The problem at this site, on a LysR substrate-binding domain-containing protein from an unclassified Mesorhizobium, is mixed chemistry: a strand edge offers backbone hydrogen bonds, while nearby helices set hydrophobic side chains among polar and charged ones. All structures and outcomes here are computed, not measured.

Target: MRGPAENVDLATRFLADDDTHYHHWPFCPEIIVPVCSPSYLSTHGQLVHAGNGEGHVLLHLTDAEQQWQDAWGSVADRKTSRAKWLEFSDYAVVLQGAMNGQGVALGWLSNVSTALLQGTLVRASDRQINTGRTHQLVAPPSRPLRPIVSDIAAWMIAEMQAELERLHPLLGPDTL

Starting 74-residue minibinder: MDFSELKEGQVIEWNDKFSIYLNKEGVNKDGLPKVRIEVQPKNKPPRIVYEGPATEEEVKKGLKKALEIGRSNL

Computed backbone of the complex, before any changes:
């Protein structure tokens, strides 16, 4: 696990709730949501959790096919899957591909929350994965936290919580 | 927020994907502190998203815009 560099006041990291040597504040659960554009969903239907992926395009980062296998094994299993794959070199381009209707991407909630609220991405499945980790703000333990940094951290947490409250009806009551 | 302690630096690093900088830029002609807020996606030059008086309202607005831009460039 990699902490922030000494010249950075705050970093974000996905961490378990285990005690660490960093100053840390949880702000969003790590929930992986299959996402796509509204038009893709209308045309292709939902990605069925126990299905073989027929009729779907799975968007992924180069050398990261394992993310789909870990999250959605039967759909991503090369021996049984009927899904198509589309590979990108950059995660931002993977998400843009989903927004453009090219397929389904795995979206981390803290990264796609705004797009879900805006409707530029929608859930592609009625299932999502809670990994048990949280997206957290972390600060280096080697120096005291400046008051302005503490204020910014508190503000970031409050903004994320407000966003998650608005997402609550889209994700269901047990998610947040 | 007290901006008198603000120094040049990388305030936020989001999962090694982008950085946000909040820098003190002196004072304006009315004596108010000035700040510059930049967002820099990995492997791209920084973009200025706010430059002006260091009020809590404007800094929060600028930081929010910087986060939105950064998350759109993950």

Initially, the binder's first strand pairs with target L10 and T12, and its helix lies across target W155 and M156. Below, residues belong to the binder unless marked as the target's.

## Step 1: E5M, K60F

Placed in the starting design, E5M and K60F shift predicted binding unfavorably. F60, in the helix, adds contact with target I152, but M1 loses its own contact there, and loop position 5 loses a backbone hydrogen bond to target R146. Either mutation could be responsible, and neither stays.

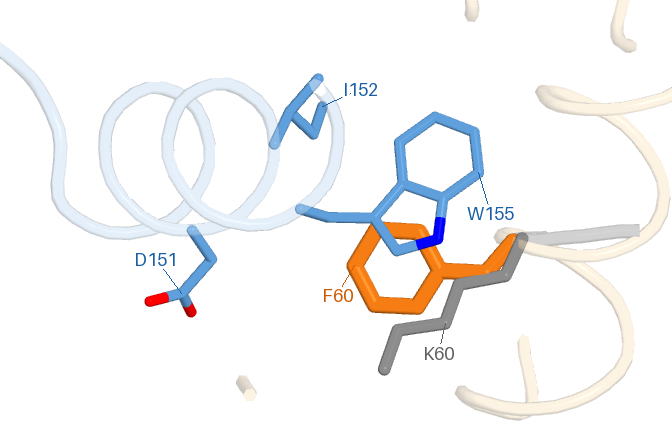
K60F near target D151, I152 and W155, with the old side chain gray, the new one orange and target residues blue. The close-ups each come from a single predicted structure, whose polar contacts are dashed; a bond that most other predictions lack is treated as absent in the text.

## Step 2: V11A, D16E, L63Y, L74F

With V11A, D16E, L63Y and L74F, the modelled grip is far looser, so the set is dropped. Strand pairing survives, but position 16 loses its salt bridge to target R13, and position 74 leaves target N111. Y63 touches target I152 and W155 while L67 loses the latter, possibly through crowding.

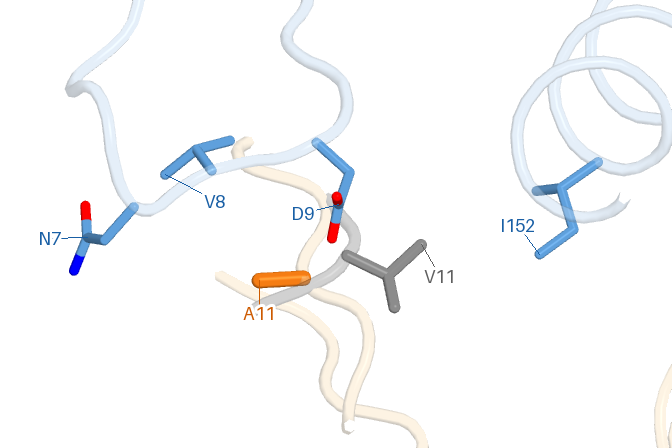
V11A near target N7, V8, D9 and I152.

## Step 3: L22I, L67Y

The binder receives L22I and L67Y, and the predicted outcome is a decline. Position 22 only grazes target I152 either way. Y67 loses leucine's packing against target W155 and M156, suggesting that the larger, more polar ring fits poorly. Both are discarded.

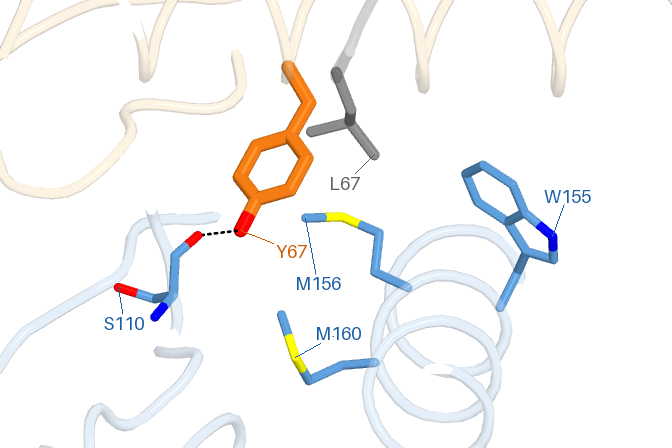
L67Y near target S110, W155, M156 and M160.

## Step 4: K7A, D16E

K7A and D16E are expected to leave the binder about equally potent. K7 has little target contact to lose, and E16 trades a salt bridge with target R13 for one with target R2, plausibly an even exchange. The starting design stays.

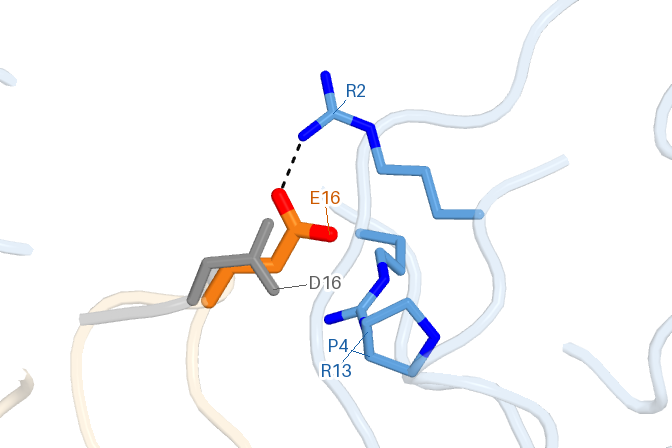
D16E near target R2, P4 and R13.

## Step 5: I12M, K60F

With I12M and K60F, the binder is predicted to bind far less avidly, so neither is kept. Both positions retain their partners, but E13 loses its salt bridge to target R13, and M1 and L67 lose target I152 and M156, respectively. The replacements may disturb neighboring packing.

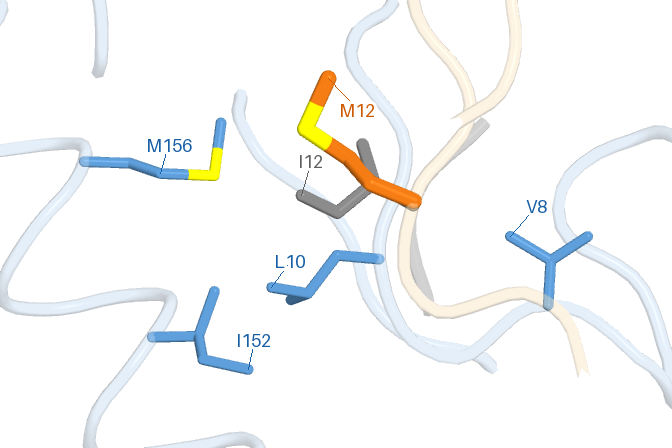
I12M near target V8, L10, I152 and M156.

## Step 6: Q10L, E13Q

Introducing Q10L and E13Q into the first strand shifts computed binding favorably. Where glutamine only brushes target D9, L10 rests against it and target I148, V149 and I152, plausibly burying more hydrophobic surface. Q13 keeps the strand pairing, adds contact with target V8 and replaces the salt bridge to target R13 with a hydrogen bond. The effects cannot be separated, and both mutations carry forward.

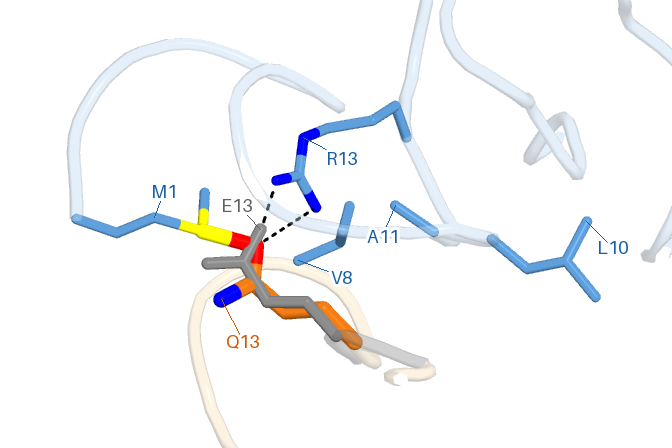
E13Q near target V8, L10, A11 and R13.

## Step 7: E8Q, L74R

The E8Q and L74R variant's predicted grip is about as tight as that of the best design so far. Q8 gains a backbone hydrogen bond to target R146. Terminal position 74 exchanges target A92 and N111 for target Y91 and W108, while L10 loses some packing. Gains and losses may cancel, and neither mutation stays.

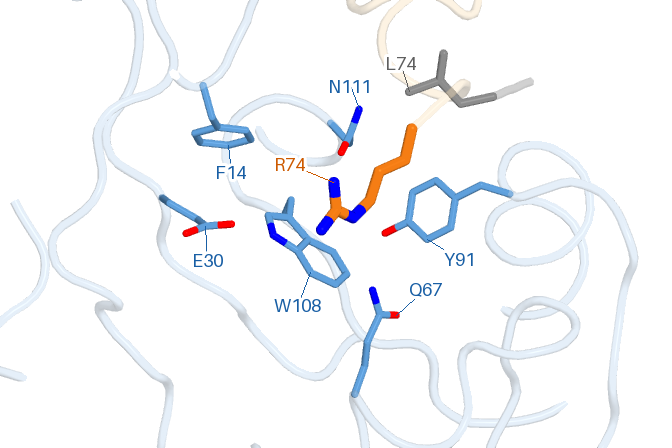
L74R near target Y91, W108 and N111, with the old binder laid onto the new pose.

## Step 8: V11E, K17R, L32I, S72L

Next come V11E, K17R, L32I and S72L, and the computed outcome is an improvement. R17, on the second strand, gains a hydrogen bond to target N111. In the helix, L72 reaches target A115, a small hydrophobic partner that serine leaves untouched. E11 preserves valine's contacts, and position 32 remains off the interface. That makes R17 and L72 the likelier contributors, though neither is isolated. All four carry forward.

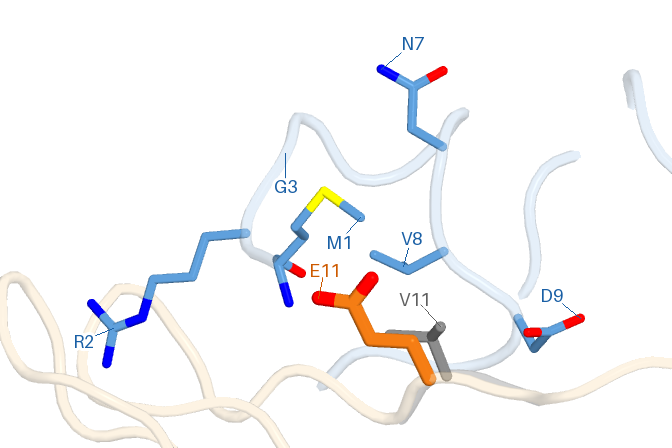
V11E near target R2, N7, V8 and D9.

## Step 9: L6Y, R71Y

L6Y and R71Y are predicted to make the binder far less potent, and both are dropped. R71 hydrogen-bonds to target S113, T114 and the S110 backbone, and forms a salt bridge with target E163. Tyrosine, uncharged and poorer in donors, keeps only the packing against target N111. That loss probably outweighs Y6's added packing against target I148.

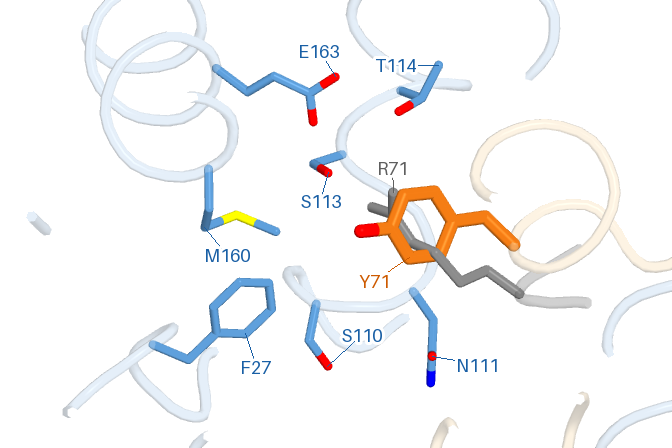
R71Y near target S110, N111, S113, T114 and E163.

## Step 10: D2G, P41A, K42E, L72F

With D2G, P41A, K42E and L72F, less avid binding is expected, so none stays. F72 sits against target A92 and L95 instead of target A115. Near G2, contacts rearrange: M1 loses target I148 and I152, while F3 gains target D151 and W155. Positions 41 and 42 make no lasting target contact, and the cause remains unclear.

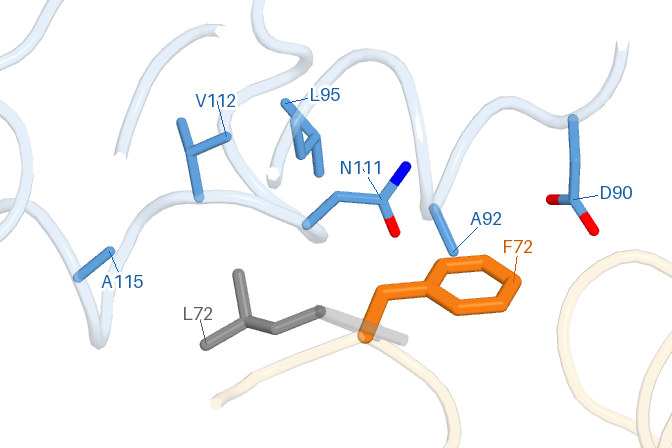
L72F near target A92, L95 and A115.

## Step 11: E8L, N15L, K64R, N73D

Adding E8L, N15L, K64R and N73D leaves predicted binding about where it is. L15 keeps the backbone bonds to target T12, and R64 matches lysine's contacts with target W155 and E159. Position 8 loses its salt bridge to target R143, and position 73 hydrogen-bonds to target Q96 instead of target A92, without evident net cost. None is adopted.

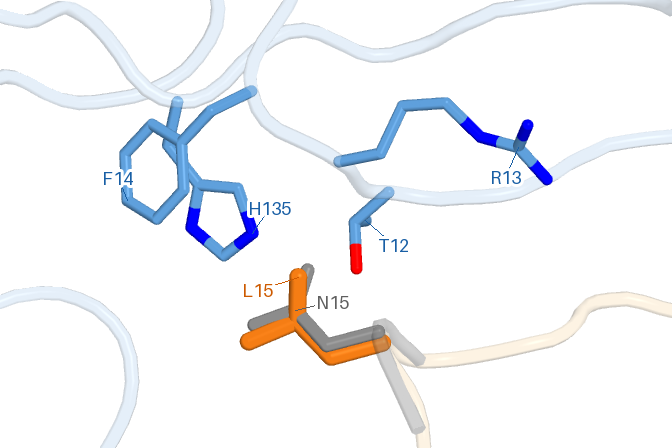
N15L near target T12, R13, F14 and H135.

## Step 12: N15S, R71K

The modelled grip with N15S and R71K is essentially no tighter or looser. K71 retains the bonds to target S113, T114 and E163, suggesting that another flexible cation can serve here. S15 loses the hydrogen bonds to target T12, but W14's backbone picks one up. Neither mutation is kept.

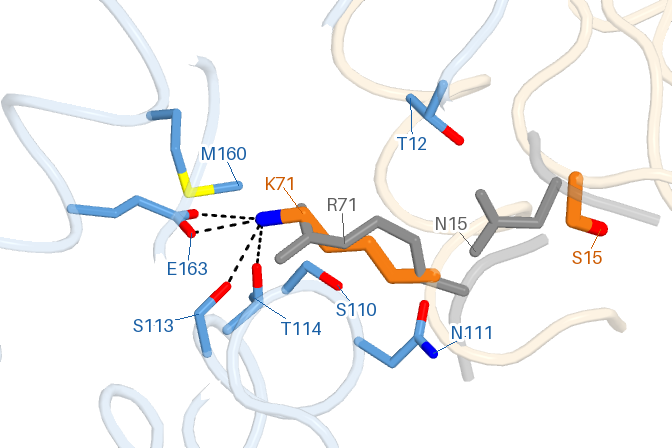
R71K and N15S with target T12, S113, T114 and E163.

## Step 13: E8Q, E11L

E8Q and E11L go in, with no appreciable change in predicted binding. Q8 lacks the salt bridge to target R143, while L11 preserves the backbone pairing with target D9 and L10. Position 11 therefore seems to work mainly through its backbone. The best design so far stands.

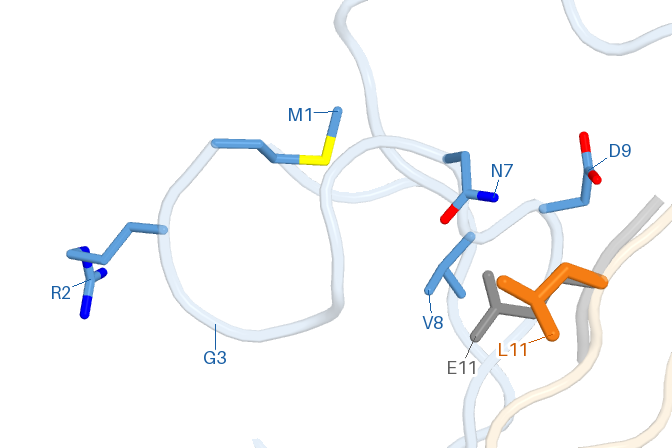
E11L near target N7, V8 and D9.

## Step 14: E8M, G9F, L67I, L74N

E8M, G9F, L67I and L74N leave expected potency about equal and are not retained. Positions 8 and 9 lose their bonds to target R143 and R146, I67 leaves target M156, and R71 loses its salt bridge. New hydrogen bonds from N74 to target Q96 and from E5 to the target I148 backbone may compensate.

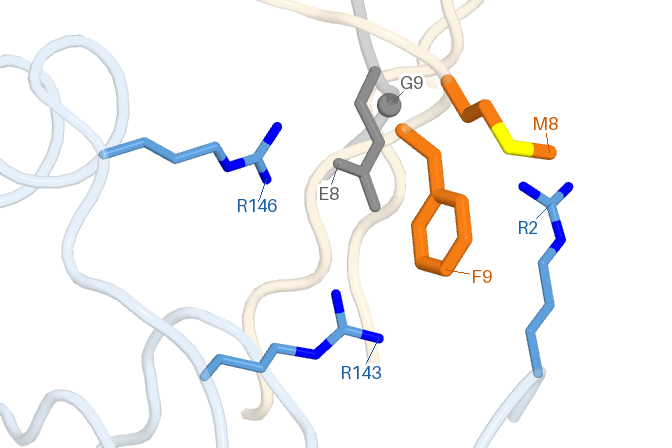
G9F and E8M near target R2, R143 and R146.

## Step 15: N15V, D16Y

With N15V and D16Y, the binder is predicted to bind far less avidly, so both are discarded. V15 loses the hydrogen bonds to target T12, Y16 finds no stable partner, and M1 and F3 lose some packing. Beta-branched valine may distort this loop, but S15 loses the same bonds without a net penalty, so their loss alone is an incomplete explanation.

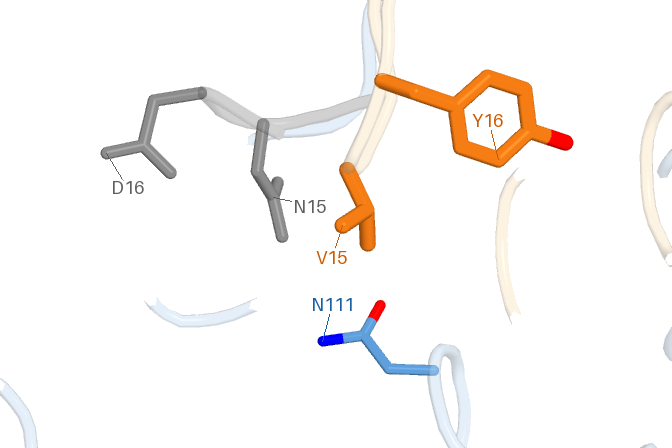
N15V and D16Y with target N111, the old binder laid onto the new pose.

## What the target wants

The best design overall comes from step 8. It carries Q10L, V11E, E13Q, K17R, L32I and S72L, and is predicted to bind better than the start.

Final sequence: MDFSELKEGLEIQWNDRFSIYLNKEGVNKDGIPKVRIEVQPKNKPPRIVYEGPATEEEVKKGLKKALEIGRLNL

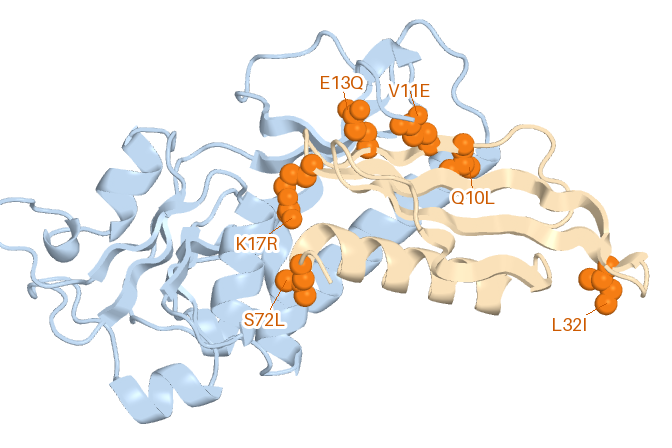
The final complex, with the target pale blue, the binder pale orange and side chains that differ from the start as orange spheres.

The predictions favor backbone pairing from positions 11, 13 and 15 to target D9, L10 and T12, with W14 lying against target F27. Hydrophobic side chains at 1, 3, 10, 12, 63 and 67 cover the target helix face from I148 to M156, while lysine or arginine at 64 meets target E159. The polar patch around target S113 and E163 suits a flexible, positively charged donor at 71. Arginine at 17 and leucine at 72 appear useful nearby, whereas position 8 tolerates considerable variety.

Be wary of new aromatics at 16, 60, 63, 67, 71 and 72, methionine at 12 and valine at 15. Each appears only in designs with weaker predicted binding, though always alongside other mutations.